The target was the protein-export protein SecB.

Target sequence: MADQDNPVFQIQRVYLKDLSLEQPNSPAILLEQEQPNLDIQLGVEATPVGEGFFEVAVTATVQTKIKDKTMFLVEAKQAAIFEIRNVPEDQMGQIMGVVCPQIVYPYLRGNVADVINRAGFPPVHLGEINFQGMYEQQQAQAAGAAAPVTTQ

Starting minibinder sequence: RNKIVPLKIYFDDGEEIEANLYINEFEEEYDGDGGLFINFGFYRPKNGRFFLIIIILASDEEIEISEELIKEVIEIIEEYLKKRGLNVKIERI

Predicted complex (target, then binder):
Amino acid sequence: MADQDNPVFQIQRVYLKDLSLEQPNSPAILLEQEQPNLDIQLGVEATPVGEGFFEVAVTATVQTKIKDKTMFLVEAKQAAIFEIRNVPEDQMGQIMGVVCPQIVYPYLRGNVADVINRAGFPPVHLGEINFQGMYEQQQAQAAGAAAPVTTQ
Amino acid sequence: RNKIVPLKIYFDDGEEIEANLYINEFEEEYDGDGGLFINFGFYRPKNGRFFLIIIILASDEEIEISEELIKEVIEIIEEYLKKRGLNVKIERI
């Protein structure tokens, strides 16, 4: 009987899965005095890894460029394993796309800032991500497309 | 200002998913620079996998939302999925 199953949501493990730093045009590019442009790519991926267990990973790729030449490139992948059981299927999308990445993302933010600082640059602090707003946008696909999901 | 690009994803196993690419402008967030906040995501019920990609472009120069930019963004999404073992074809609807 469905009412007798208790939902389970537990964080099993949090881990840094990948971390890289490249400065492919050093030292010459460090002599440039122009302000670099900033490109950030974030990826969220949720994958079943056993019955009731899911890996949720958030990857950041942070790149700065001067005249289309890379100054630094940092890639970091922060992951966690979640146990999720007895949750209605219509809630799984929000758990995977909102709840889990919200838990993982602060660890990623810290690791990215630290690596950039260790590389000899002022840290880049990744902004807050409105995972709930973006999830709602994807679900609606209609007039709700105007929802302010960006930088907040 | 903001742009919505409807897309269709064709997977190797015959699954087809429709999802929107969202392109939103922002002002003065990264060291005073404005830019574009771009997002695209979908869920595959067939195998329980979820994907979301966010691209943030910040510059002291205005970034035009052009057909060339949209094409480049779609290529980035295809490469992102390919690196994660998904061969897809993405078309604008």

Nothing was measured in the lab: all structures and effects on binding are computed predictions.

## Mutant 1: I56V

I56, in the binder's fourth strand, lay against target I40 and shared a backbone hydrogen bond with it. I56V came out behind in the prediction. Valine kept the bond but lost the packing, while binder Y30 left target L38 and I40, and binder L57 left target D39. The shorter side chain probably underfilled this site.

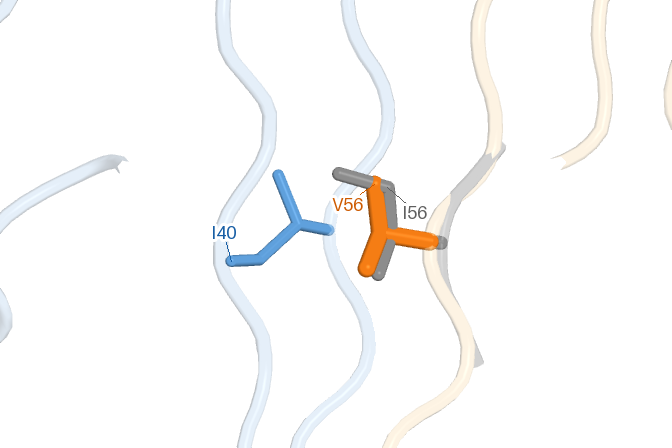
I56V beside target I40, with the old side chain in gray, the new one in orange and the target in blue. Each close-up shows one of several predicted models, with close polar atoms joined by dashes; the text goes by what most predictions agree on, which may be fewer bonds.

## Mutant 2: F50M

In the same strand, F50 touched target V44, M96 and G97 and paired with the backbone of A46. The predicted effect of F50M was neutral. Methionine kept the pairing and rested against target A46 instead, which may have offset the loss of the ring's contacts.

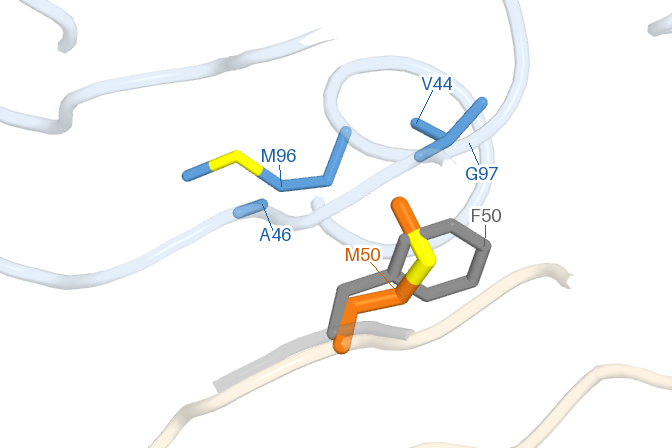
F50M with target V44, A46, M96 and G97.

## Mutant 3: I54H

Binder I54, in mid-strand, paired with the backbone of target L42 and nestled among L42, I129 and M134. I54H fell far behind in the prediction. Histidine lost target I129, and binder F37 and N39 also lost their hold on this patch. A polar ring likely suited such hydrophobic surroundings poorly.

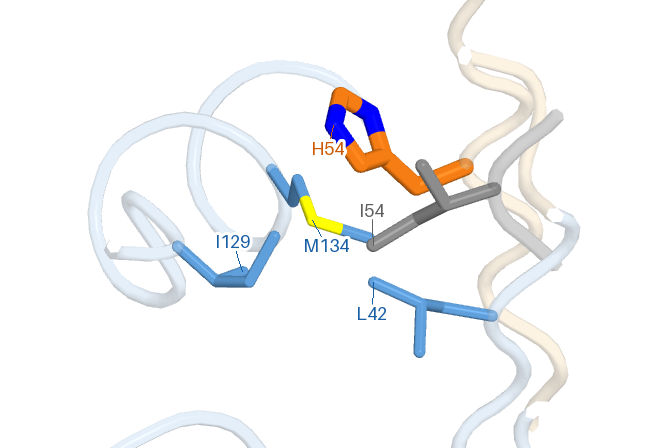
I54H among target L42, I129 and M134.

## Mutant 4: I4H

I4, in the binder's first strand, had no lasting target contact. I4H came out level in the prediction. Histidine reached target Q141, but gains elsewhere at target A46 and T47 came with losses at N37 and D39, perhaps cancelling out.

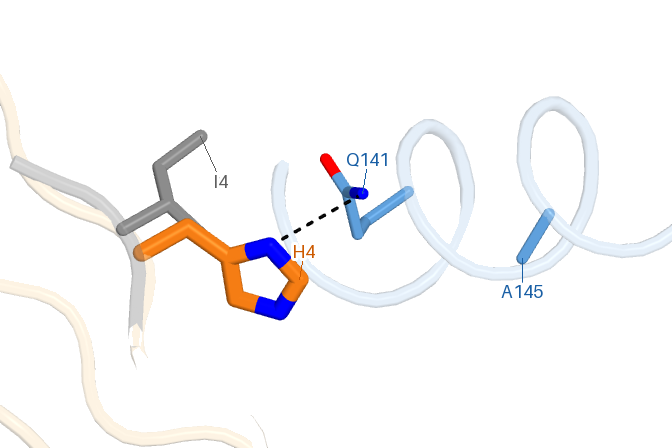
I4H with target Q141 and A145.

## Mutant 5: I55G

Binder I55, in the fourth strand, only grazed target I40 and Q41. The predicted effect of I55G was strongly negative. Glycine still brushed target I40, and binder F37 lost target I129, too little to explain the drop. Flexible glycine may have destabilized the strand or removed support within the binder's fold.

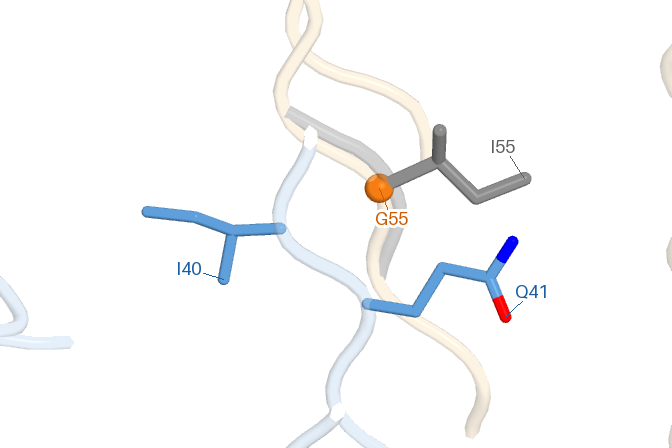
I55G with target I40 and Q41.

## Mutant 6: E18H

E18, in the binder's second strand, made a backbone hydrogen bond to target Q141. E18H had a negative predicted effect. Histidine hardly reached Q141, and the missing bond was a plausible cause.

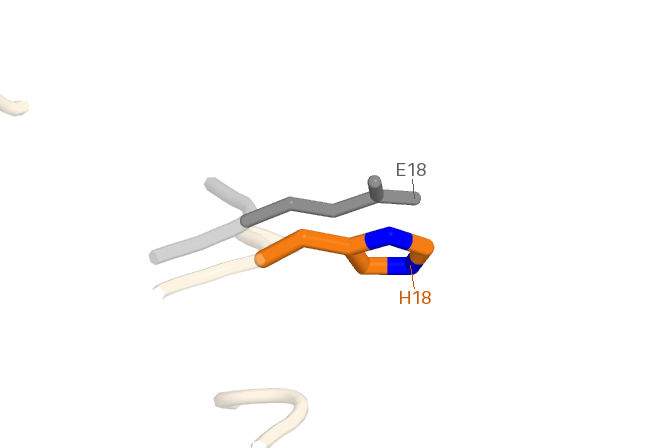
E18H, with no target residue near enough to be drawn.

## Mutant 7: A58K

At the end of the binder's fourth strand, A58 touched target L38 and paired with its backbone. A58K left the prediction about unchanged. Lysine preserved those interactions, and binder Y30 lost target L38 and I40 at no apparent net cost.

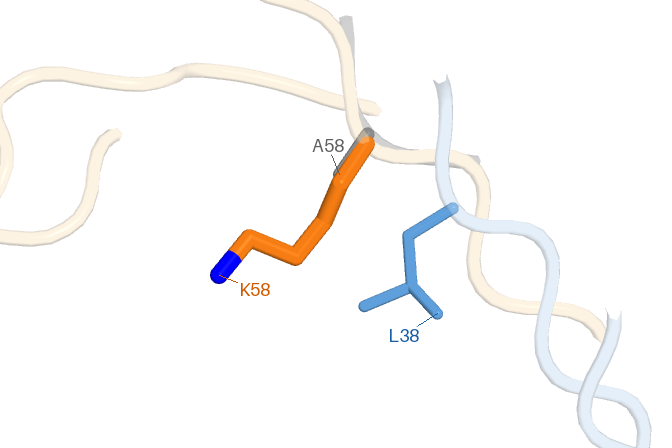
A58K beside target L38.

## Mutant 8: Y80W

Y80, in the binder's helix, lay over target G43 and hydrogen-bonded to the backbone of V44. Y80W came out ahead in the prediction and became the best design so far. Tryptophan stayed on G43 without the hydrogen bond, and binder R49 gained contact with target T47. The broader ring may have better covered the surface that glycine leaves open.

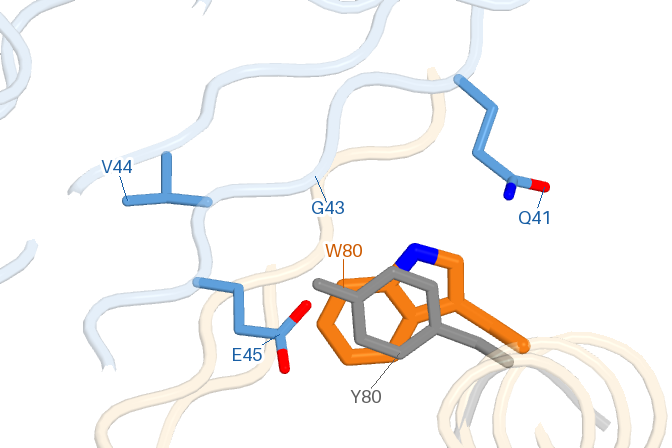
Y80W with target Q41, G43, V44 and E45.

## Mutant 9: N24D

Binder N24, in the second strand, made no persistent contact with the target. Added to the Y80W design, N24D had a neutral predicted effect. Aspartate formed no steady contact either, so the new charge probably mattered little.

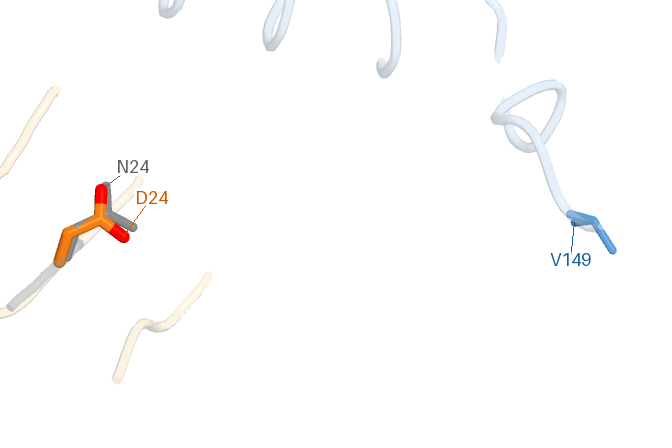
N24D with target V149.

## Mutant 10: I53L

I53, in the binder's fourth strand, rested against target Q41. The predicted effect of I53L was positive, and it joined Y80W in the best design so far. Leucine still touched Q41, while binder Y22 gained target Q138, and binder Y43 touched target G93 and hydrogen-bonded to E89. The different branching may have let the sheet settle more closely.

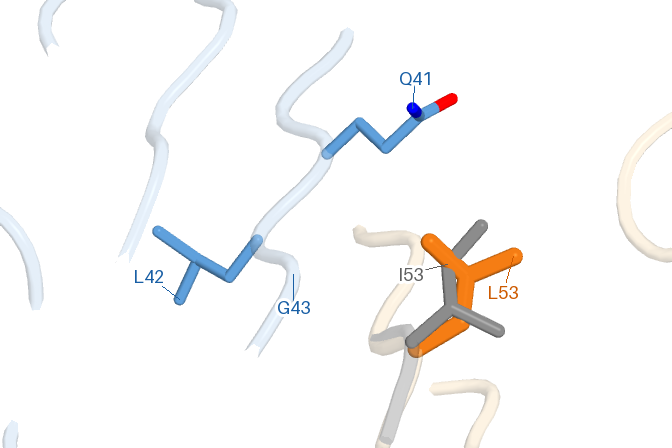
I53L with target Q41, L42 and G43.

## Mutant 11: R84N

From the binder's helix, R84 leaned on target E45 and formed a salt bridge with it. R84N tied with the best design so far in the prediction. Asparagine scarcely reached E45, and binder Y43 lost its bond to target E89. A new hydrogen bond from binder R49 to target T47 may have compensated.

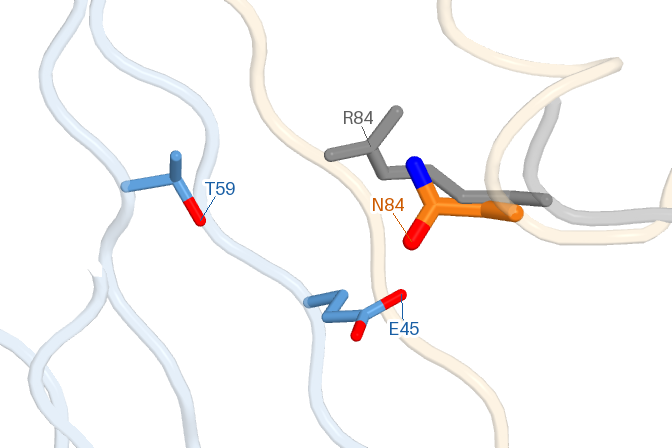
R84N with target E45 and T59.

## Mutant 12: L52K

Binder L52, in the fourth strand, paired with the backbone of target V44 and touched V44, F131 and M134. The predicted effect of L52K was neutral. Lysine held on to V44 and hydrogen-bonded to target Q138, which binder N20 and Y22 released. Its long chain seemingly replaced part of leucine's packing while its tip found a polar partner.

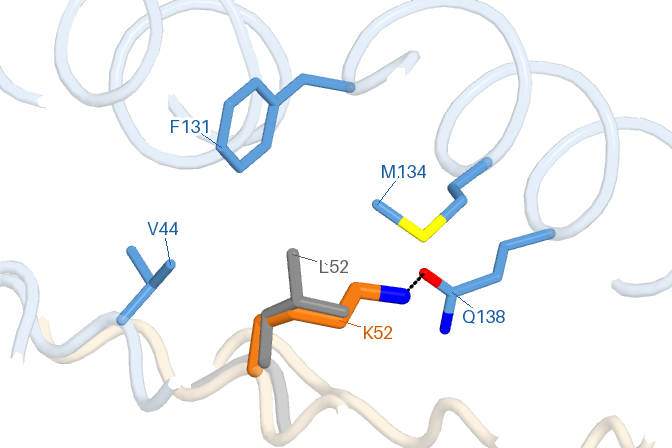
L52K with target V44, F131, M134 and Q138.

## Mutant 13: A19V

A19, in the binder's second strand, lightly brushed target Q138 and Q141. A19V came out neither ahead nor behind in the prediction. Valine only skimmed Q138, probably too peripheral for its bulk to count.

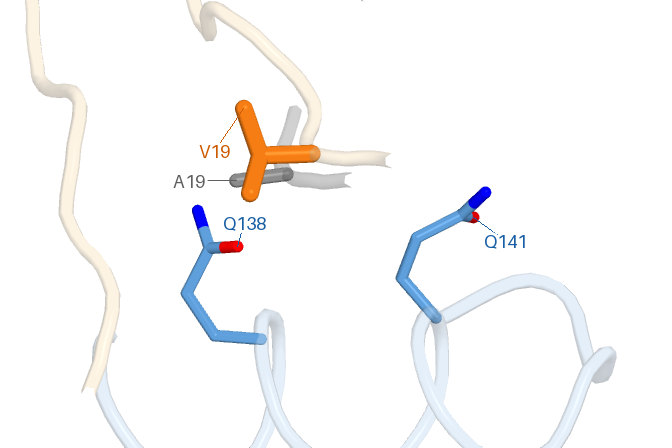
A19V with target Q138 and Q141.

## Mutant 14: I56Y

Binder I56 still met target I40 through backbone and side chain. For I56Y, the predicted effect was negative. Tyrosine retained these contacts, but binder Y30 lost target L38, and binder N20 and Y22 lost target Q138. Together with I56V, this suggested a site sized for isoleucine.

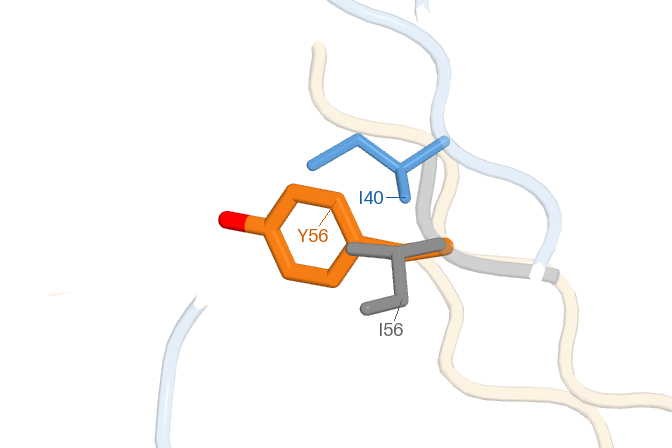
I56Y beside target I40.

## Mutant 15: L57T

L57, late in the binder's fourth strand, lay against target D39. L57T finished behind in the prediction. Threonine hydrogen-bonded to the backbone of target L38 and the binder shifted, gaining contacts at target A46, Y135 and Q141 while binder N20 and Y22 lost bonds to the target's helix. The new bonds may have drawn the binder into a poorer position.

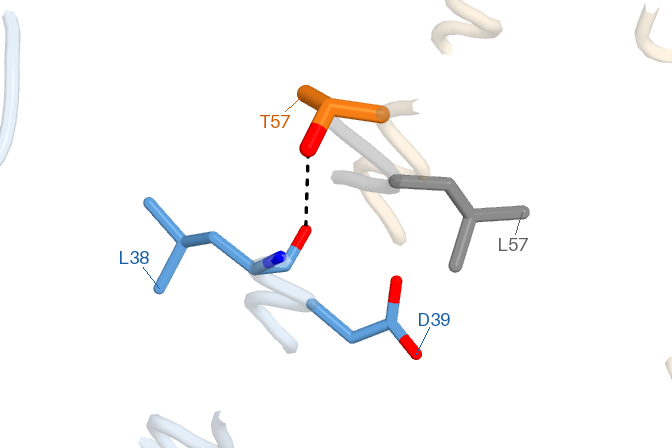
L57T with target L38 and D39.

## Mutant 16: G48R

G48, opening the binder's fourth strand, had only faint contact with target A46, T47, P48 and F54. G48R came out ahead in the prediction and was carried forward with I53L/Y80W. Arginine lay against target F54 and formed a salt bridge with E89, likely exploiting an aromatic surface and a negative charge that glycine could not.

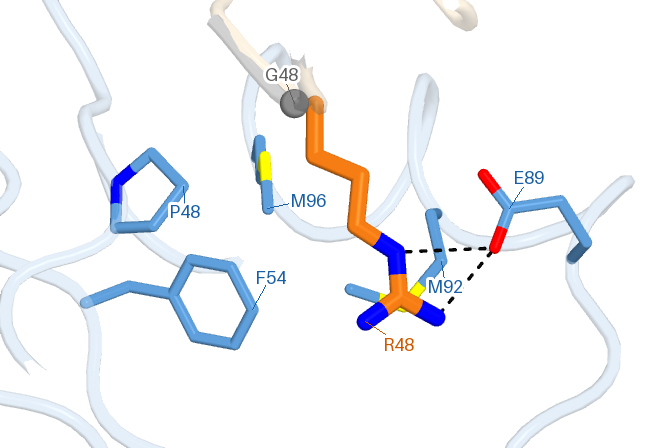
G48R with target P48, F54, E89, M92 and M96.

## Mutant 17: Y22F

Binder Y22, in the second strand, touched target Q137 and Q138 and hydrogen-bonded to the Q137 backbone. Y22F was level in the prediction. Phenylalanine kept the packing without the bond, and binder Y43 gained target M96, so the hydroxyl appeared dispensable.

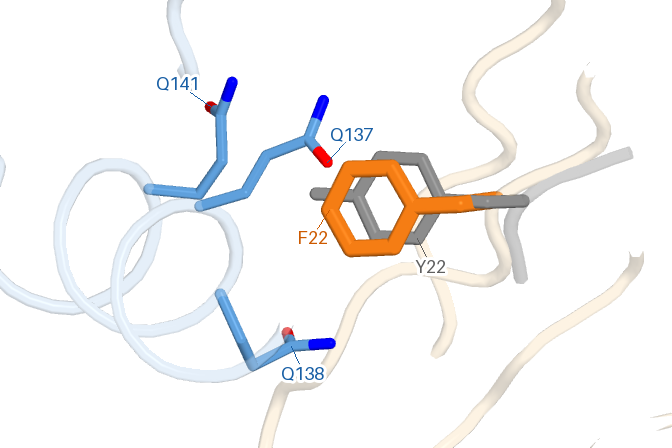
Y22F with target Q137, Q138 and Q141.

## The final design and what the predictions favored

The best design overall carried G48R/I53L/Y80W and came out far ahead of the start in the prediction, with a confidently modelled interface.

Final sequence: RNKIVPLKIYFDDGEEIEANLYINEFEEEYDGDGGLFINFGFYRPKNRRFFLLIIILASDEEIEISEELIKEVIEIIEEWLKKRGLNVKIERI

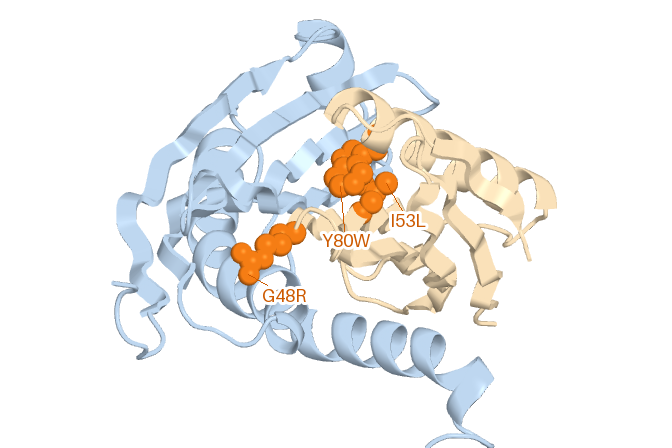
The final complex, with the target in pale blue, the binder in pale orange and the G48R/I53L/Y80W side chains as orange spheres.

The predictions favored a binder strand paired along target L38 to A46 through the backbones of binder positions 50, 52, 54, 56 and 58. On that strand, they preferred hydrophobic isoleucine at 54 against target L42, I129 and M134, isoleucine at 56 against target I40, and leucines at 53 and 57. Arginine at binder 48, reaching target F54 and E89, and tryptophan at binder 80, covering target G43, each improved predicted binding.

The tested changes at binder 4, 19, 22, 24, 50, 52, 58 and 84 were tolerated but not kept. The changes to avoid, by prediction, were a polar ring at 54 and glycine at 55 above all, followed by a smaller or much bulkier side chain at 56, threonine at 57 and histidine at 18.